A binder for this site on a bacterial peptidyl-prolyl cis-trans isomerase faces a mixed chemical problem: aromatic and aliphatic side chains, which favor burial, lie beside charged groups, which need water or a polar partner. All structures and binding outcomes here are computed, and none has been checked by experiment.

Target sequence: MVSFSCQFIGTLMYRNYRFFVFLSLLFFQNLALADQTDTPLTGKEYLKQNAEREGVIVTRSGLQYEILQSGDGATPRRRDRVVAHYRGTFIDGKEFDSSFKRNKPLEFRTDQVIKGWGEALMLMKEGDKWRLHIPYKLGYGKDGYGPIPPKSVLIFEVELLEVKR

Starting minibinder: MIEELREKYSEKIEKLYKEFGNTLEGLFLYYYYKKLYKKDKDVDEEDLEEMKKVLEEYEEYQKSLQ

Computed backbone of the complex, before any changes:
């Protein structure tokens, strides 16, 4: 009698345990999917998704850009000086710098900037405003630098104000 | 002569970077310095003169903020 009762109770607990485990696994699967959808994108995932957006152009180097405003002026050549306004952000939208904050545009040669900027500037026209999405290989690389973490994708709004020859 | 110019300005560049590396201007200055340092034989005198100009302009700008 006691051994039959123990077997029946054990079986019922075992069946309910399997049901709860199965339900918990389904819940964990749904929770894991939700966590994955809420998890911040990696730079690689960001660039993959961004490349599929309408209006985004991907160059041979992997630079991605969008034209926000078109100018009709000169296109910089290698080593030309340019004057530009910019706003720089990470993929999470956090701004790391902006020339608008200082109310002073940046002046530099096209070969004095990271690879992604240099490539973009030599495709732009004076008066253009572009958004750049720069893979880390065209930026500050695997190790990053200063306030730029390792493997950072950098997003810039760049307004090319003047090409100096 | 190019090597001497590099040595003279390398300490100056590191010092300026430590002070101003948090801006895109400082980040680009460091990138350009590292590029010149890595490409020792590909750097010409025009590049070094431009770097000297950039460093001088950056120093003058920072003095104006004081």
């Amino acid at each position: 009698m006691v051994s039959f009762s123990c077997q029946f109770i054990g079986t019922l607990m075992y069946r309910n345990y399997r049901f709860f485990v199965f339900l918990s696994l389904l819940f964990f699967q749904n929770l894991a999917l939700a966590d994955q959808t809420d998890t911040p994108l990696t730079g690689k995932e960001y660039l993959k998704q961004n490349a599929e957006r309408e209006g985004v152009i991907v160059t041979r180097s992997g630079l991605q850009y969008e034209i926000l405003q078109s100018g009709d002026g000169a296109t910089p050549r290698r080593r030309d000086r340019v004057v530009a306004h910019y706003r720089g952000t990470f993929i999470d939208g956090k701004e790391f710098d902006s020339s608008f904050k200082r109310n002073k545009p940046l002046e530099f040669r096209t070969d004095q900037v990271i690879k992604g900027w240099g490539e973009a500037l030599m495709l732009m026209k004076e008066g253009d405003k572009w958004r750049l999405h720069i893979p880390y290989k065209l930026g500050y690389g695997k190790d990053g630098y200063g306030p730029i973490p390792p493997k950072s994708v950098l997003i810039f709004e760049v307004e090319l104000l003047e090409v100096k020859r | 002569m190019i090597e001497e110019l590099r040595e003279k300005y390398s300490e100056k560049i590191e010092k300026l970077y430590k002070e101003f590396g948090n801006t895109l201007e400082g980040l680009f200055l460091y990138y350009y310095y590292k590029k010149l340092y890595k490409k020792d034989k590909d750097v010409d005198e025009e590049d070094l003169e431009e770097m000297k100009k950039v460093l001088e302009e950056y120093e003058e700008y920072q003095k104006s903020l004081q």

The binder has 66 residues, so every higher residue number below belongs to the target. Each variant is compared with its parent, the best design so far.

## Variant 1

What does G21K do in the loop after the binder's first helix?

Result: Predicted binding is about the same, and the parent stays. Like glycine, the lysine only grazes target P147. Binder Y61 loses its contact with K104.

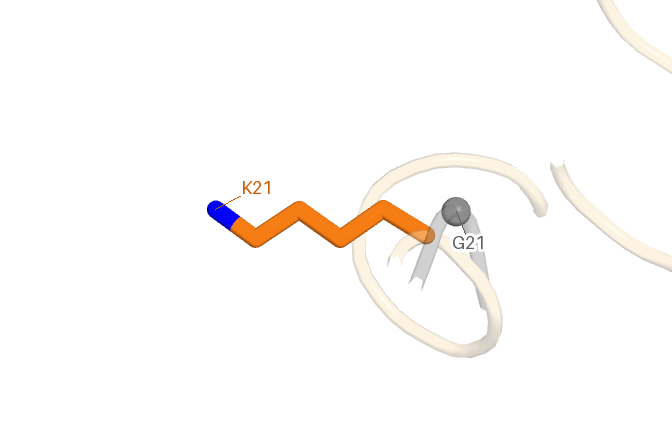
G21K has no target residue near enough to draw; close-ups show old side chains in gray, new ones in orange and target residues in blue. Each close-up shows one of several predicted models, with close polar atoms joined by dashes; some don't hold up in repeat predictions, and the text doesn't count them.

## Variant 2

How does Y17I, in helix 1, fare?

Result: It is predicted to boost binding and becomes the parent. Tyrosine rested against target Y145, which isoleucine hardly reaches. Elsewhere, binder L24 meets L106, Y32 meets D111 and F28 gains a backbone hydrogen bond to Y140, while D44 and D47 lose salt bridges. The smaller residue may let helix 2 settle more closely.

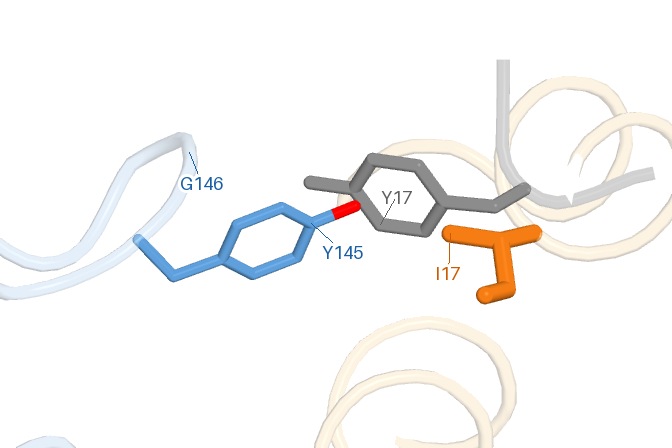
Y17I is shown with target Y145 and G146.

## Variant 3

What follows from L24F and F28V in helix 2, with L65E in helix 3?

Result: The variant is far less likely to bind, by the model, and is dropped. It has no reliable placement on the target. In the parent, L24 nestles among Y86, L106, W117 and F156, F28 covers L106, V113, I114 and W117, and L65 touches K104. Crowding one hydrophobic site while underfilling another could explain the loss, though no substitution is isolated.

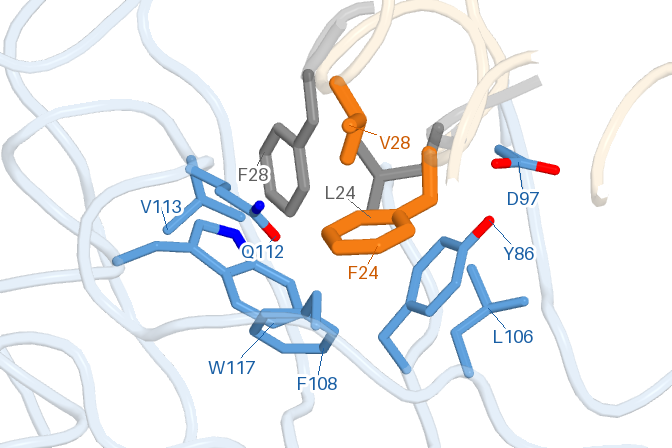
L24F and F28V appear with target residues including Y86, V113 and W117.

## Variant 4

What happens when the loop substitution G21K comes with E57D in helix 3?

Result: The modelled interaction gets stronger, and both are carried forward. K21 now lies against target Y145, as does binder I17, while the shorter D57 gives up a hydrogen bond to Q112. Binder D44 and E46 gain salt bridges to R79. G21K alone was neutral in a different parent, so credit cannot be assigned.

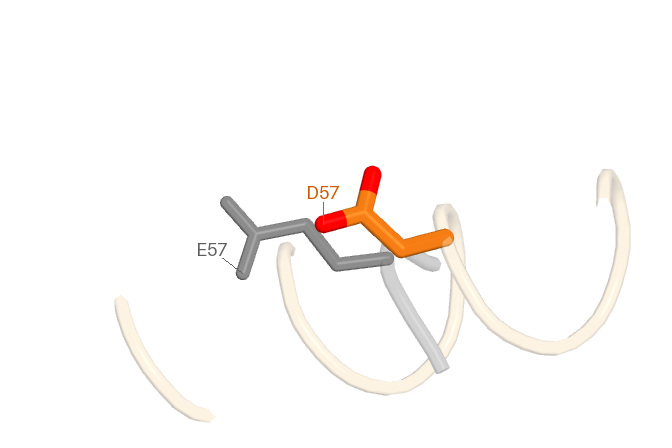
E57D is shown with the old binder laid onto the new pose and no target residue in range.

## Variant 5

How do Y31F in helix 2 and D47G in helix 3 affect the design?

Result: They are predicted to weaken binding and are not kept. F31 retains tyrosine's contacts with target V113 and I114, but glycine removes the salt bridges that D47 makes with R79 and R109 in this parent. The lost charge, or glycine's poor helix-forming tendency, may be responsible.

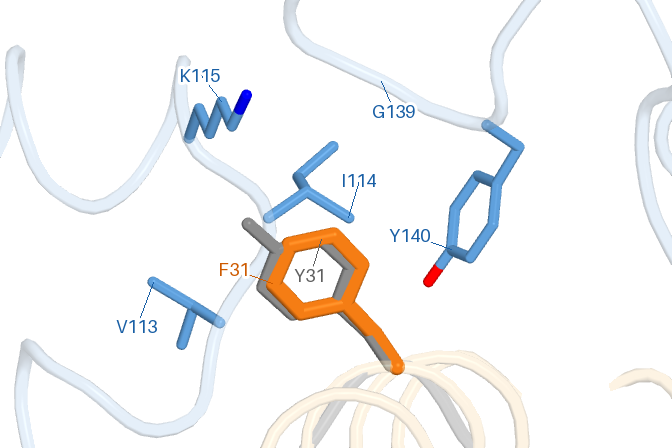
Y31F is shown with target residues including V113, I114 and Y140.

## Variant 6

What is the effect of D47E and K53E, both in helix 3?

Result: The pair is predicted to diminish binding sharply, so the parent stands. D47 paired with target R79 and R109, whereas K53 had no regular partner. The variant cannot be placed with confidence, so its contacts offer no explanation.

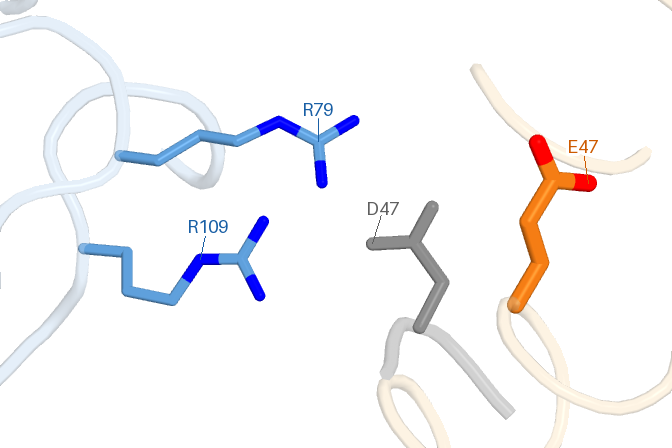
D47E appears beside target R79 and R109.

## Variant 7

What if K53E comes instead with D42K, in the loop before helix 3?

Result: The modelled interaction gets weaker, and neither is retained. Position 42 has no lasting target contact either way. Binder E53 and E50 gain salt bridges to target R109, but Y32 loses its hydrogen bond to that arginine and D44 its bridge to R79. The new charge pairs may displace useful ones.

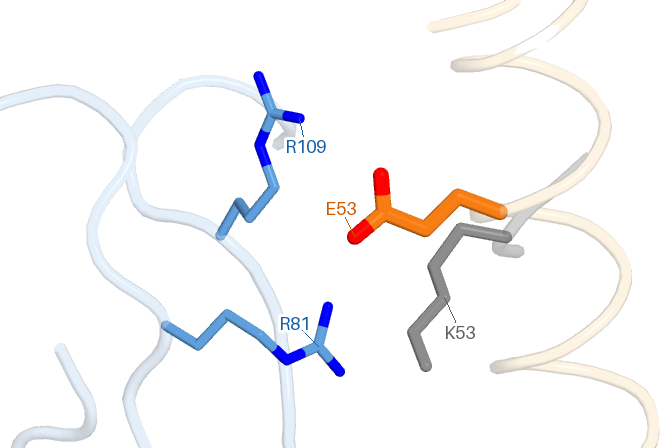
K53E is shown with target R81 and R109, the old binder laid onto the new pose.

## Variant 8

How does the loop substitution D42K fare alongside Q62V in helix 3?

Result: By the model, this variant is less likely to bind, and the parent stays. Neither position engages the target before or after, so the contacts leave the decline unexplained.

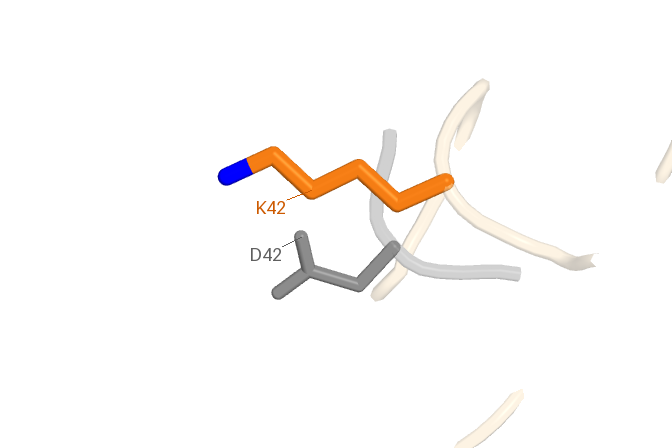
D42K is shown with no target residue close enough to draw.

## Variant 9

What do E25M in helix 2 and K53V and Y58F in helix 3 do together?

Result: They are predicted to strengthen binding, and all pass into the parent. M25 lies on target L106 as glutamate did, V53 brushes R109, and position 58 still lacks a steady partner. Binder E50 gains salt bridges to R79 and R109, and D57 to R81, while D44 and E46 release R79. Methionine may suit the nonpolar L106 better, and removing lysine may ease repulsion near the arginines, but these effects are not separated.

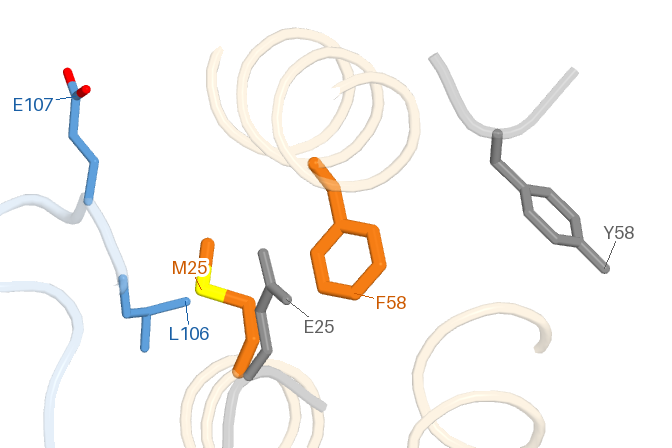
E25M and Y58F appear with target L106 and E107.

## Variant 10

What comes of Y32N in helix 2 with D57L in helix 3?

Result: The modelled interaction gets much weaker, and the pair is discarded. N32 keeps contact with target Q112 and adds a hydrogen bond to its backbone. L57 trades the R81 salt bridge for contact with F108, R109 and Q112, while binder E50 nears the like-charged D111. The added contacts apparently cannot make up for the lost ring and charge.

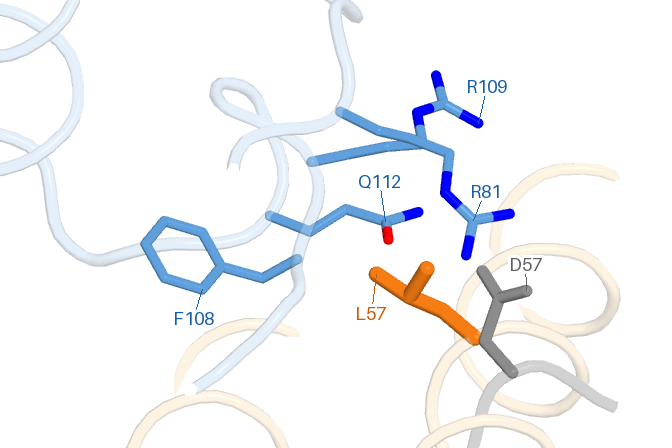
D57L is shown with target R81, F108, R109 and Q112.

## Variant 11

What does N22R do in the loop before helix 2?

Result: It is predicted to diminish binding, so N22 stays. Either side chain only skims target F96, D97 and P147. Binder L27 loses contact with P147, suggesting that arginine disturbs nearby packing.

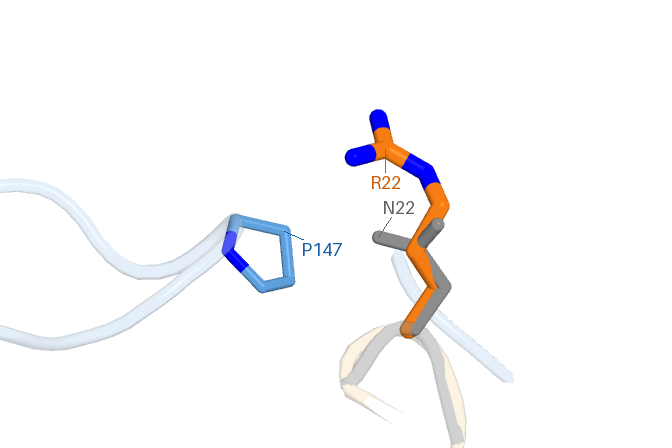
N22R appears near target P147.

## Variant 12

How does the design respond to Y30N in helix 2?

Result: It is much less likely to bind, by the model, and Y30 stays. Tyrosine lay against target Y140 and Y145; with asparagine, no dependable complex emerges. A small polar amide probably cannot replace a ring between these aromatic partners.

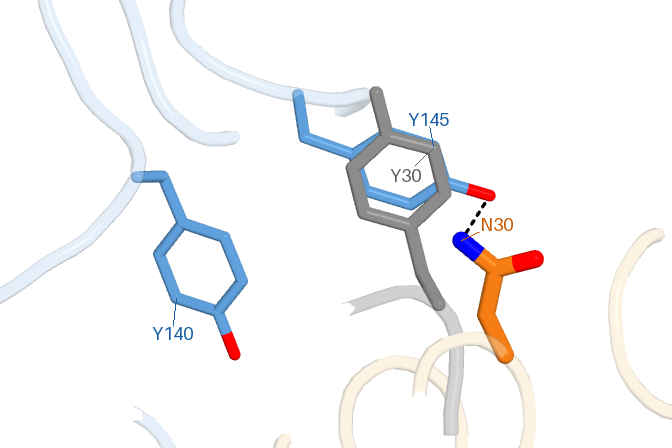
Y30N is shown with target Y140 and Y145.

## Variant 13

What follows from L5K in helix 1 and V43F in the loop before helix 3?

Result: The pair is predicted to boost binding and gives the next parent. Neither position holds a target contact before or after. An effect on the binder's own fold is possible, but the contacts do not account for the gain.

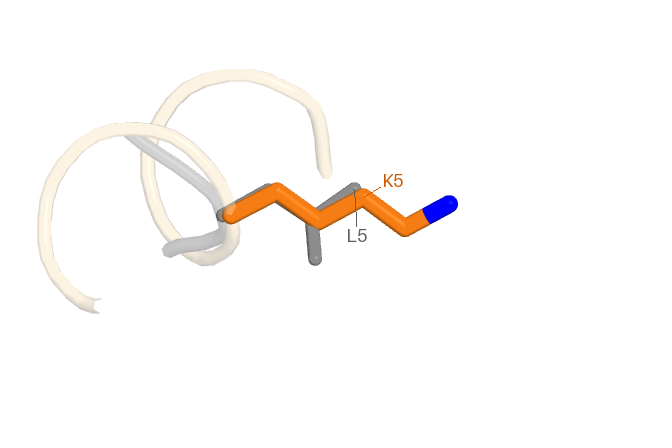
L5K is shown with no target residue in drawing range.

## Variant 14

What happens with L27F and F28M, neighbors in helix 2?

Result: They are predicted to weaken binding greatly and are dropped. No trustworthy bound arrangement remains. In the parent, L27 fits among target F96, Y140, Y145, P147 and I148, F28 covers V113, I114 and W117, and both make backbone hydrogen bonds to Y140. Both replacements are hydrophobic, which suggests that shape matters here.

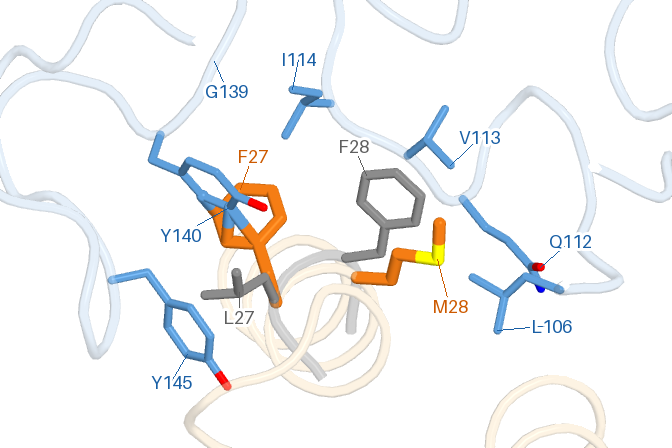
L27F and F28M appear with target residues including V113, I114, Y140 and Y145.

## Variant 15

What is the effect of Y32V in helix 2?

Result: The modelled interaction gets weaker, so tyrosine is retained. Valine still touches target Q112 but loses the D111 contact and the hydrogen bond to R109. This polar patch seems to reward tyrosine's reach and hydroxyl group.

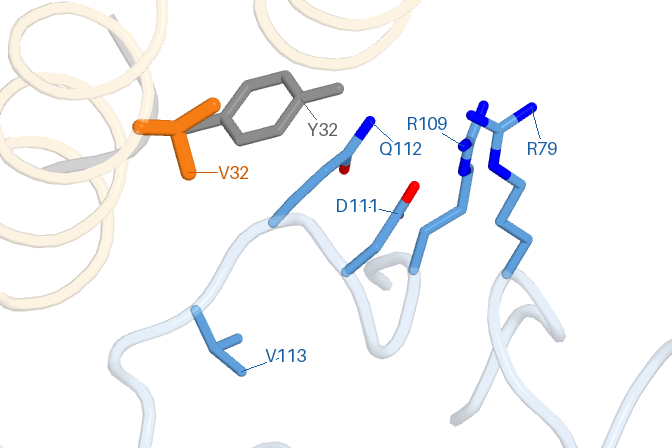
Y32V is shown with target residues including R109, D111 and Q112.

## Variant 16

How does K21H in the first loop fare with L24F and L27M in helix 2?

Result: Binding is far less likely, by the model, and the parent stands. K21 touched target Y145, while both leucines sat in aromatic surroundings; the variant's position is too uncertain to assign contacts. L24F has now appeared in two large losses, hinting at limited room, though never on its own.

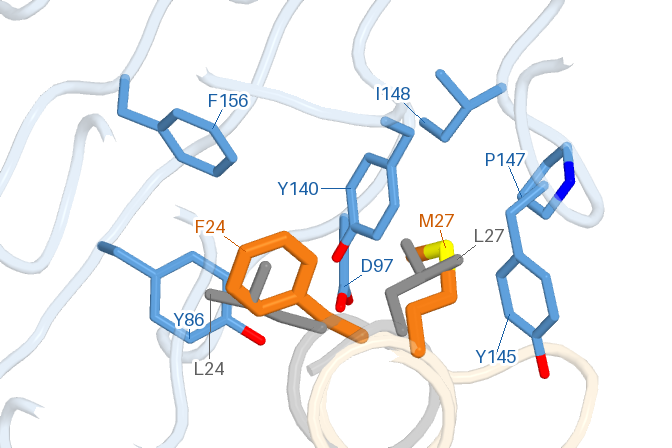
L24F and L27M appear with target residues including Y86, Y140, Y145 and F156.

## Variant 17

What do E50D and Y61F do in helix 3?

Result: The modelled interaction is essentially unchanged, and the parent is kept. D50 preserves the salt bridges to target R79 and R109, adding a backbone hydrogen bond to Q112 but approaching the negative D111. F61 rests on L106 as tyrosine did. Gains and losses elsewhere, including a new E46 salt bridge and a lost Y32 hydrogen bond, may cancel.

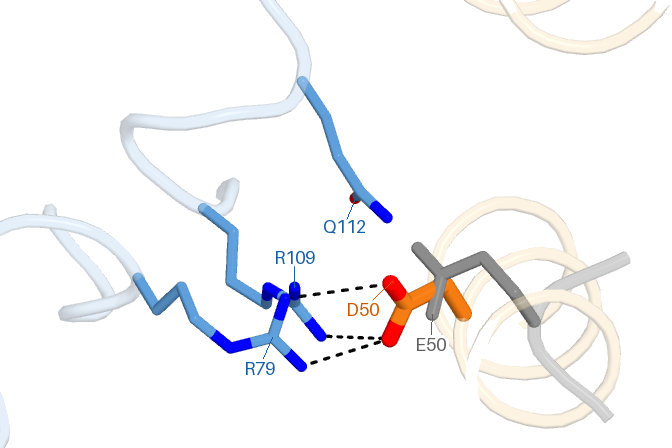
E50D is shown with target R79, R109 and Q112.

## Variant 18

What comes of Y30I in helix 2?

Result: It is predicted to diminish binding greatly and is not adopted. Isoleucine keeps contact with target Y145 but misses Y140, and binder I17 and L27 lose their hold on Y145. Together with Y30N, this suggests a need for a broad ring that hydrophobicity alone cannot meet.

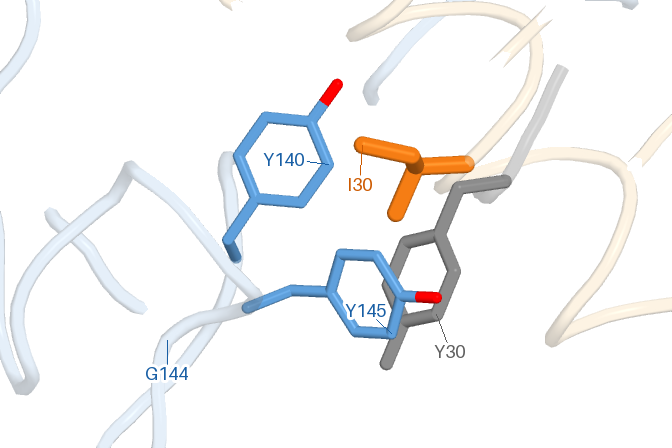
Y30I appears with target Y140, G144 and Y145.

## What the target wants

The best design is variant 13, carrying L5K, Y17I, G21K, E25M, V43F, K53V, E57D and Y58F. It is predicted to bind far better than the start, with a confidently modelled interface.

Final sequence: MIEEKREKYSEKIEKLIKEFKNTLMGLFLYYYYKKLYKKDKDFDEEDLEEMKVVLEDFEEYQKSLQ

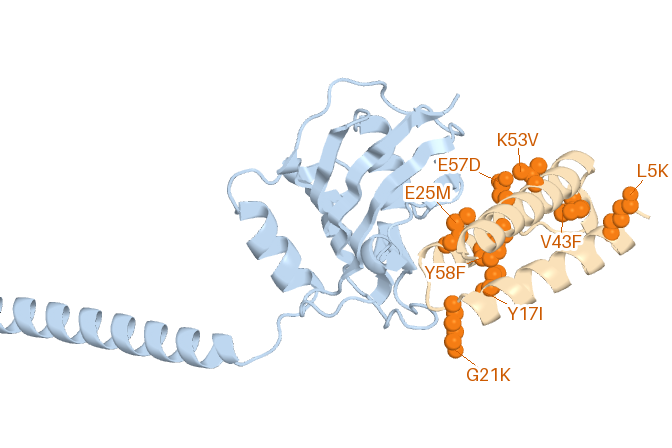
The final complex shows the target in pale blue and the binder in pale orange, with side chains that differ from the start as orange spheres.

The predictions favor an interface carried by binder helix 2: leucine at 24 against target Y86, W117 and F156, leucine at 27 among F96, Y140 and Y145, and phenylalanine at 28 on V113, I114 and W117. These positions were changed only in combinations. The evidence is more direct for tyrosine at 30, spanning Y140 and Y145, tyrosine at 32, reaching R109, and isoleucine over tyrosine at 17.

Around this core, the favored design places methionine at 25 by target L106, and acids at 50 and 57 opposite R79, R109 and R81. The predictions argue against reshaping the hydrophobic core, shrinking binder Y30 or Y32, putting arginine at 22, or assuming that an extra salt bridge will help.